# Mutations in a minibinder against an ImmA/IrrE family metallo-endopeptidase

The target is an ImmA/IrrE family metallo-endopeptidase from Flaviflexus.

Target sequence: MTESDLIAALEDAGVHVVFLPYPKPGSYWHAHQLIVIDARLSSRWQRCTLAHEAVHAWYGHEGPCAPETEAWVDERAAGLLVTEQAYARAEWLHGPDVHAIADELDVTPWVIEAFQRTLRRVA

Starting binder sequence: MKMSKEEFFRRAKDIARRFNEADPDDDEKLEKISEDALSLFRELFGEDFDFHNMRWDEAYDQQ

Backbone model:
């Protein structure tokens, strides 16, 4: 999904997104139905961070989550950003090189790591 | 007495515009914009808001 598609889907669900200078990459504030993304991040990091926060918003998470929940959120976010077809082609071209695949697919390395975990879990 | 959602978004929109228009090399202006954003968040969320929902150090180390 594009960043604009994510923002539109969130707004339709009543969750607002703002891009402002912020002391961390992003947050979802359940009480305010608000996602904040740090405006100083690169476009790639903003889109991937937005996908992460969008998953928190769609599942109604409040406050800090356990590490297992954060890993699950990353996996769901990766599914929003990466298709199996695009991943398979990138892996065919580069091997299972996380950084090369991430650059090919215009996502952060953590997205590819999370996507790879979903493939191992199912297989 | 807390700030309304409408007032928050009005101020957020103004800060975002100022950030997008600022010269990226104008450190003094960018610092002032960041201070205004922090003040806005403190007014809405309170001084003790939680930052633990994201991979903090990795985000900035990979830019």

All structures and binding effects described here are model predictions, not experimental measurements.

## Step 1: phenylalanine 51 to proline

What does proline do at this position in a binder loop?

Prediction: A large gain. Phe51 only grazes target Lys24, whereas Pro51 packs against target Pro23. The binder shifts, its Asp48 meeting target Trp29 and its Tyr60 losing a hydrogen bond to target Asp38. Proline's rigid ring may settle the loop into a better fit. This variant becomes the parent sequence.

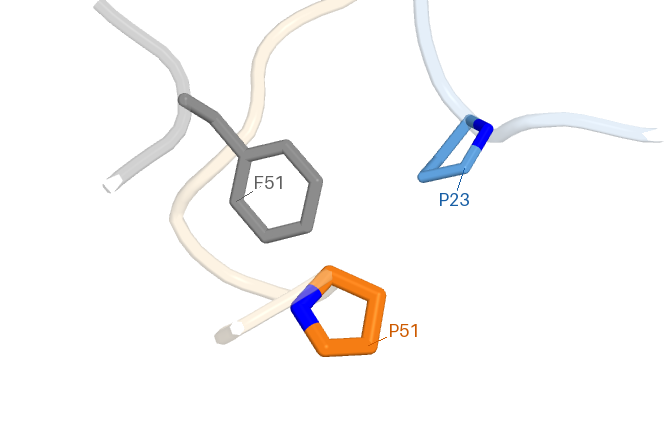
Phenylalanine 51 to proline beside target Pro23, with the old binder overlaid on the new pose (old side chain gray, new orange, target residues blue). Only one of the repeated predictions is pictured each time, with dashes for its possible hydrogen bonds; the text goes by what most predictions agree on, which may be fewer bonds.

## Step 2: phenylalanine 19 to glycine

How does the binder's first helix respond to glycine here?

Prediction: The mutation is deleterious and is dropped. Phe19 rests on target Pro21, Ala39 and Arg40, while glycine makes no lasting contact and the binder moves. Lost nonpolar packing is a likely cause, and glycine also tends to loosen helices.

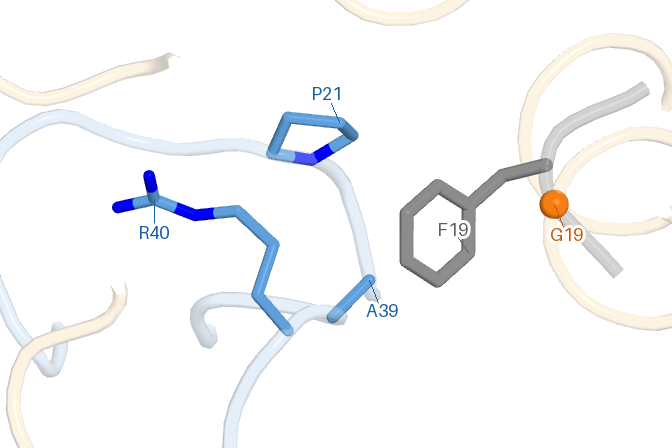
Phenylalanine 19 to glycine, with target Pro21, Ala39 and Arg40.

## Step 3: arginine 55 to serine

Does a small, uncharged residue in the binder's loop make a difference?

Prediction: The effect is neutral, so the parent sequence stays. Arg55 merely brushes target Lys24, and serine just skims Lys24 and target Pro64. Neither appears to contribute much.

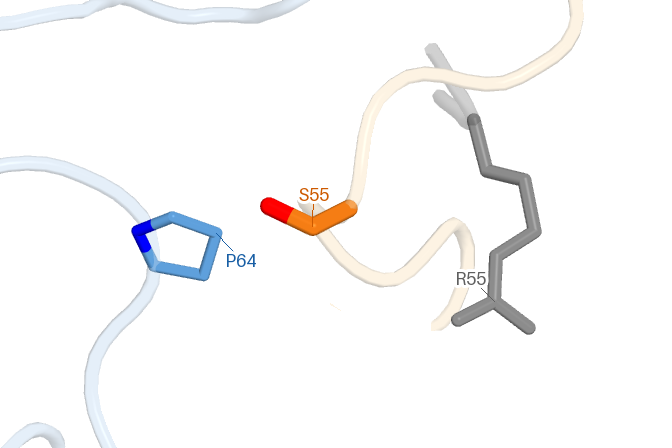
Arginine 55 to serine near target Pro64, with the old binder overlaid on the new pose.

## Step 4: phenylalanine 8 to leucine, phenylalanine 45 to valine, phenylalanine 49 to asparagine, glutamine 63 to tryptophan

How does the binder fare with these four mutations?

Prediction: A large loss, and none is kept. In the parent sequence, Phe8 touches target Leu34, Phe45 covers target Trp29, His32 and Leu34, and Phe49 meets target Pro23 and Trp29; Gln63 has no stable contact. The variant cannot be placed reliably. Removing three rings plausibly strips too much hydrophobic packing.

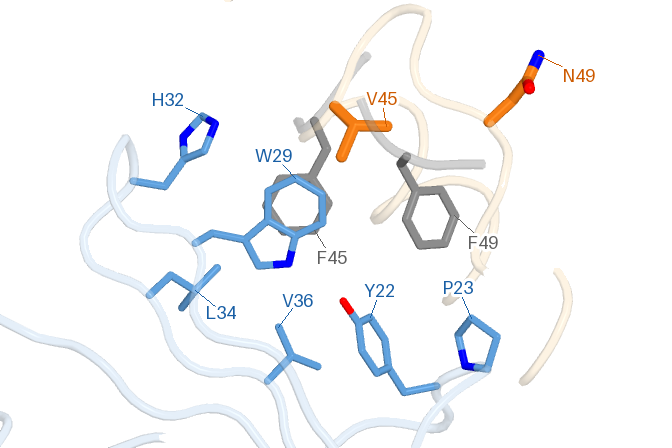
Phenylalanine 45 to valine and phenylalanine 49 to asparagine, overlaid on the earlier pose near target Pro23, Trp29, His32 and Leu34.

## Step 5: lysine 5 to asparagine

What follows from a shorter polar residue early in the binder's first helix?

Prediction: The variant is expected to be a weaker binder and is set aside. Lys5 lies against target His32 and hydrogen-bonds to its backbone. Asparagine does neither, probably for lack of reach, and the pose changes.

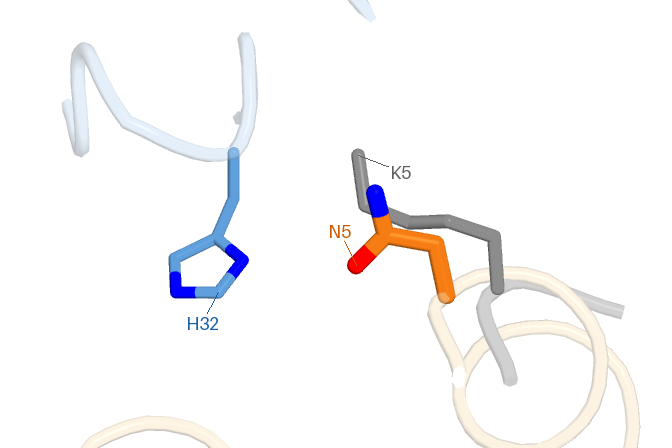
Lysine 5 to asparagine, with target His32.

## Step 6: lysine 5 to glutamate, phenylalanine 9 to leucine, phenylalanine 19 to tyrosine, proline 51 to aspartate

What happens when the binder's first helix and loop change together?

Prediction: The effect is strongly negative, and the parent sequence is retained. No dependable pose emerges. The mutations affect binder contacts from Lys5 to target His32, Phe9 to the target's His16 strand, Phe19 to target Pro21, and Pro51 to target Pro23. Glutamate cannot donate lysine's hydrogen bond, but no single cause can be isolated.

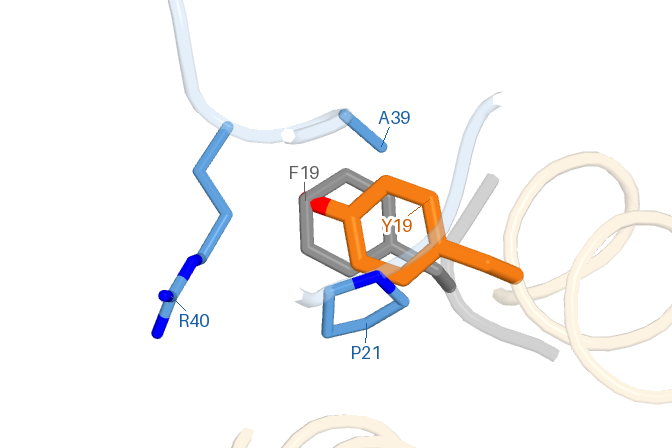
Phenylalanine 19 to tyrosine, with target Pro21, Ala39 and Arg40.

## Step 7: phenylalanine 8 to valine, leucine 44 to valine, phenylalanine 45 to tyrosine, methionine 54 to proline

What is the effect of these mutations across two binder helices and the loop?

Prediction: They are strongly deleterious together and are discarded. The binder repositions, with both valines on target Trp29 and His32. Tyr45 hydrogen-bonds to the backbone of target Tyr28, but positions 8 and 45 leave target Leu34. Pro54 loses methionine's packing on target residues 22 to 24. The new contacts apparently cannot replace the old.

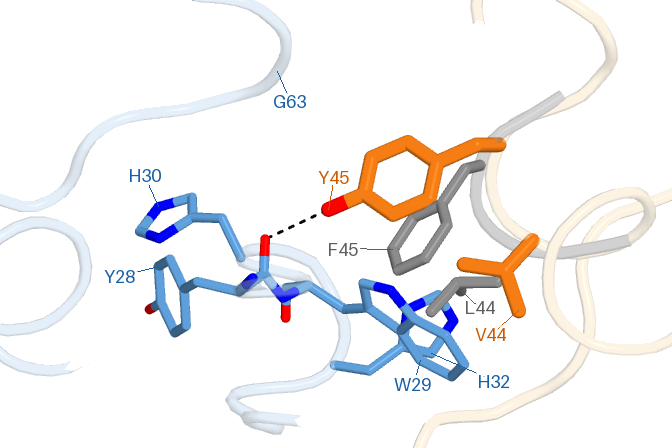
Phenylalanine 45 to tyrosine and leucine 44 to valine near target Tyr28, Trp29 and His32, with the old binder overlaid on the new pose.

## Step 8: phenylalanine 8 to glutamine, serine 34 to isoleucine, tryptophan 56 to phenylalanine, glutamine 63 to threonine

How do mutations spread along the whole binder perform?

Prediction: A much weaker binder is expected, so the set is rejected. Its placement is uncertain. Polar glutamine may suit target Leu34 less well than Phe8 does, and phenylalanine offers less surface than Trp56 to target Pro23 and Lys24. Binder Ser34 and Gln63 have little contact to lose.

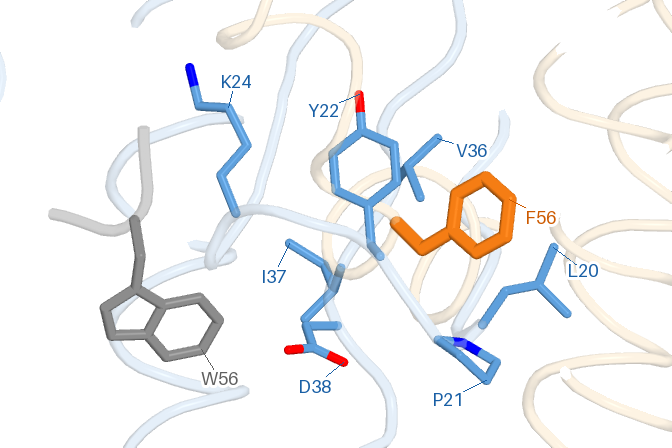
Tryptophan 56 to phenylalanine, overlaid on the earlier pose near target Pro21, Tyr22 and Lys24.

## Step 9: phenylalanine 9 to tyrosine, phenylalanine 41 to proline, phenylalanine 49 to tyrosine, methionine 54 to proline

What do two tyrosines and two prolines do to the binder?

Prediction: The loss is large, and the parent sequence stands. All four original residues pack on the target, and the variant finds no convincing pose. Pro41 is one suspect, since it could distort the second helix while removing a ring from target Leu20, Tyr22 and Val36.

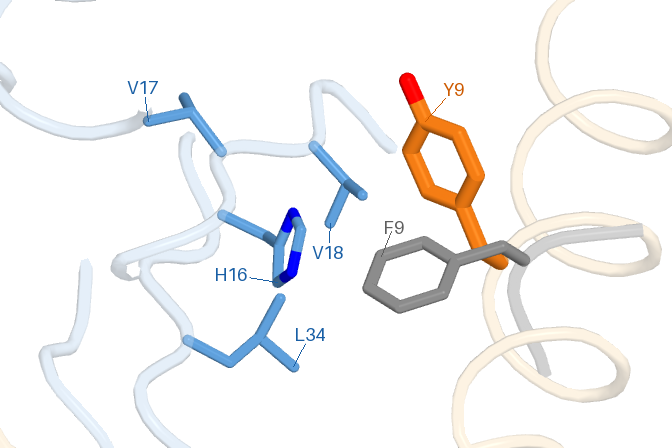
Phenylalanine 9 to tyrosine, overlaid on the earlier pose near target His16, Val18 and Leu34.

## Step 10: phenylalanine 9 to asparagine

What does a polar side chain do at this site on the binder's first helix?

Prediction: It is strongly deleterious and is not adopted. Phe9 covers target His16, Val18 and Leu34; with asparagine, the complex cannot be modelled with confidence. This largely nonpolar strand surface probably needs a hydrophobic partner.

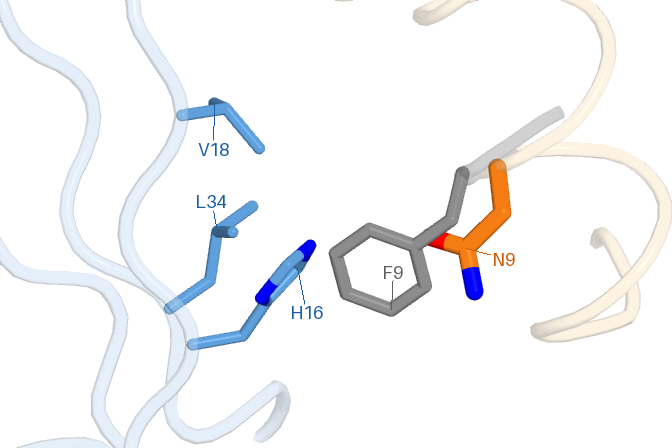
Phenylalanine 9 to asparagine, with target His16, Val18 and Leu34.

## Step 11: phenylalanine 19 to leucine

How does leucine compare with phenylalanine here in the binder?

Prediction: There is essentially no change, and Phe19 remains. Leucine keeps the packing on target Pro21 but gives up target Ala39 and Arg40. Taken with the glycine result, this suggests that covering Pro21 matters more than having a ring.

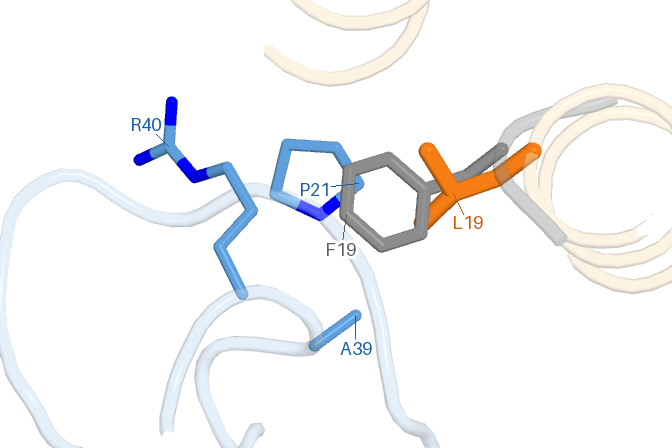
Phenylalanine 19 to leucine, with target Pro21, Ala39 and Arg40.

## Step 12: leucine 38 to phenylalanine, phenylalanine 41 to tryptophan, aspartate 48 to valine, methionine 54 to glutamate

What comes of larger rings on the binder's second helix plus two loop mutations?

Prediction: The effect is negative, and the set is dropped. Phe38 extends leucine's contact with target Pro23 to Pro21 and Tyr22, and Trp41 adds a hydrogen bond to the Pro21 backbone. However, Val48 and Glu54 lose their predecessors' contacts, and the shifted binder's Lys5 leaves target His32. These losses may outweigh the additions.

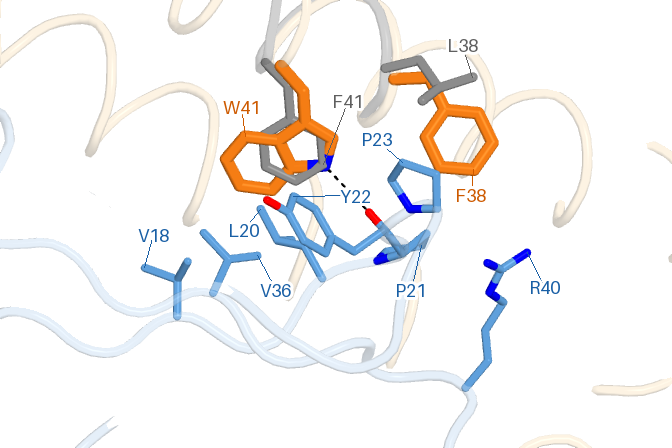
Phenylalanine 41 to tryptophan and leucine 38 to phenylalanine, with target Leu20, Pro21, Tyr22, Pro23 and Val36.

## Step 13: phenylalanine 45 to asparagine

What does asparagine do at this position on the binder's second helix?

Prediction: A large loss, leaving the parent sequence unchanged. Asn45 still touches target Trp29 and His32 but, unlike phenylalanine, misses target Leu34. The binder slides and its Lys5 loses His32. A large hydrophobic ring seems to anchor this patch.

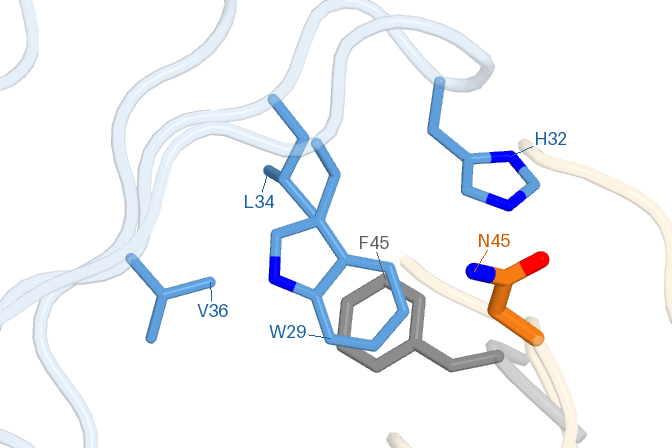
Phenylalanine 45 to asparagine, with target Trp29, His32 and Leu34.

## Step 14: leucine 44 to lysine

What is the effect of a positive charge at the neighboring binder position?

Prediction: The variant should bind far more weakly and is discarded. Leu44 packs on target His32, whereas the lysine variant has no trustworthy pose. A flexible, charged side chain may be a poor cover for the histidine ring.

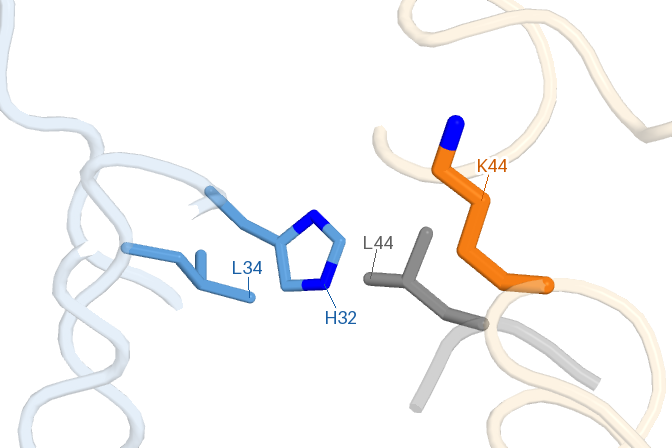
Leucine 44 to lysine, with target His32 and Leu34.

## Step 15: phenylalanine 9 to leucine, leucine 44 to tyrosine, aspartate 57 to serine, aspartate 61 to alanine

How do these mutations across all three binder helices fare?

Prediction: Together they are beneficial and form the new parent sequence. Tyr44 packs on target His32, as leucine does, and adds a hydrogen bond. Of Phe9's partners, Leu9 keeps only target His16. In the adjusted pose, binder Lys5 gains hydrogen bonds to His16 and the backbone of target Gln33. Binder positions 57 and 61 make no persistent contact before or after. The added hydrogen bonds may help, though the credit cannot be divided.

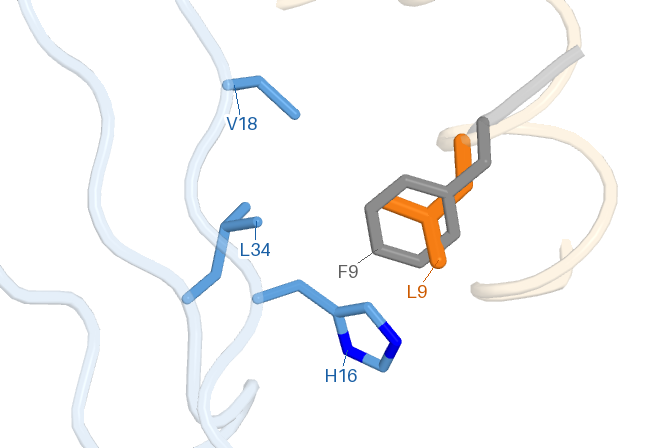
Phenylalanine 9 to leucine, with target His16, Val18 and Leu34.

## Step 16: tyrosine 44 to histidine, aspartate 48 to isoleucine, tyrosine 60 to alanine, glutamine 63 to leucine

What happens with these mutations in the binder's latter half?

Prediction: A loss, so none is carried forward. His44 still packs on and hydrogen-bonds to target His32, and Ile48 keeps target Trp29. Ala60 loses a faint contact with target Leu41, and Leu63 only grazes target Trp45, where glutamine packs. The binder also shifts, pulling its Lys5 off target His16, which may contribute.

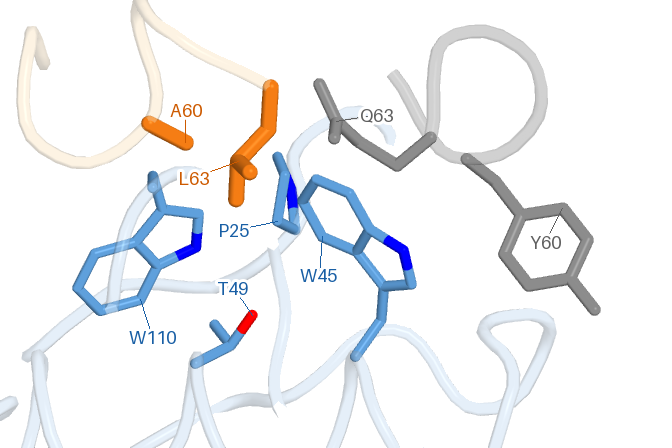
Glutamine 63 to leucine and tyrosine 60 to alanine near target Pro25 and Trp45, with the old binder overlaid on the new pose.

## Step 17: tyrosine 44 to histidine

What does this binder mutation do alone?

Prediction: Its effect is strongly negative, and Tyr44 stays. Histidine keeps the hydrogen bond to target His32 but loses the packing, and binder Lys5 again leaves target His16. A hydrogen bond alone seems insufficient. The other mutations in step 16 apparently soften this loss.

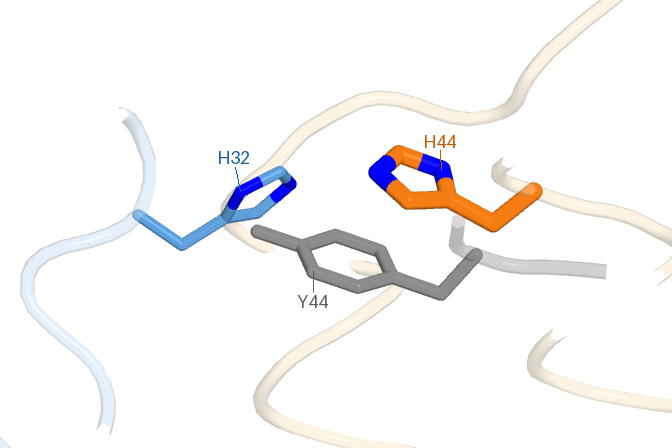
Tyrosine 44 to histidine, with target His32.

## The final design

The best design combines the mutations from steps 1 and 15. It has a confidently modelled interface and is predicted to bind much better than the starting binder.

Final sequence: MKMSKEEFLRRAKDIARRFNEADPDDDEKLEKISEDALSLFREYFGEDFDPHNMRWSEAYAQQ

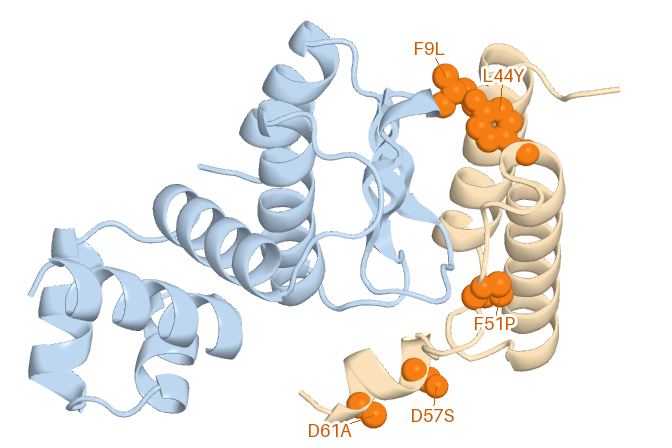
The final complex, with the target pale blue, the binder pale orange and side chains that differ from the start as orange spheres.

## What does this target want from a binder?

The predictions favor hydrophobic cover on two target patches. On target Trp29, His32 and Leu34, binder Phe45 supplies a large ring, supported by Phe8. Binder position 44 favors a residue that packs on His32, with tyrosine adding a hydrogen bond. Beside target His16, binder position 9 accepts phenylalanine or, in the final combination, leucine, while Lys5 provides a long hydrogen-bond donor.

Along target Leu20 to Pro23, the favored binder has Phe41, phenylalanine or leucine at 19, and a loop carrying Phe49 and Pro51. Binder position 55 tolerates serine.

The predictions argue against asparagine at binder positions 5, 9 and 45, glycine at 19, lysine or histidine at 44, and replacing several packing residues at once.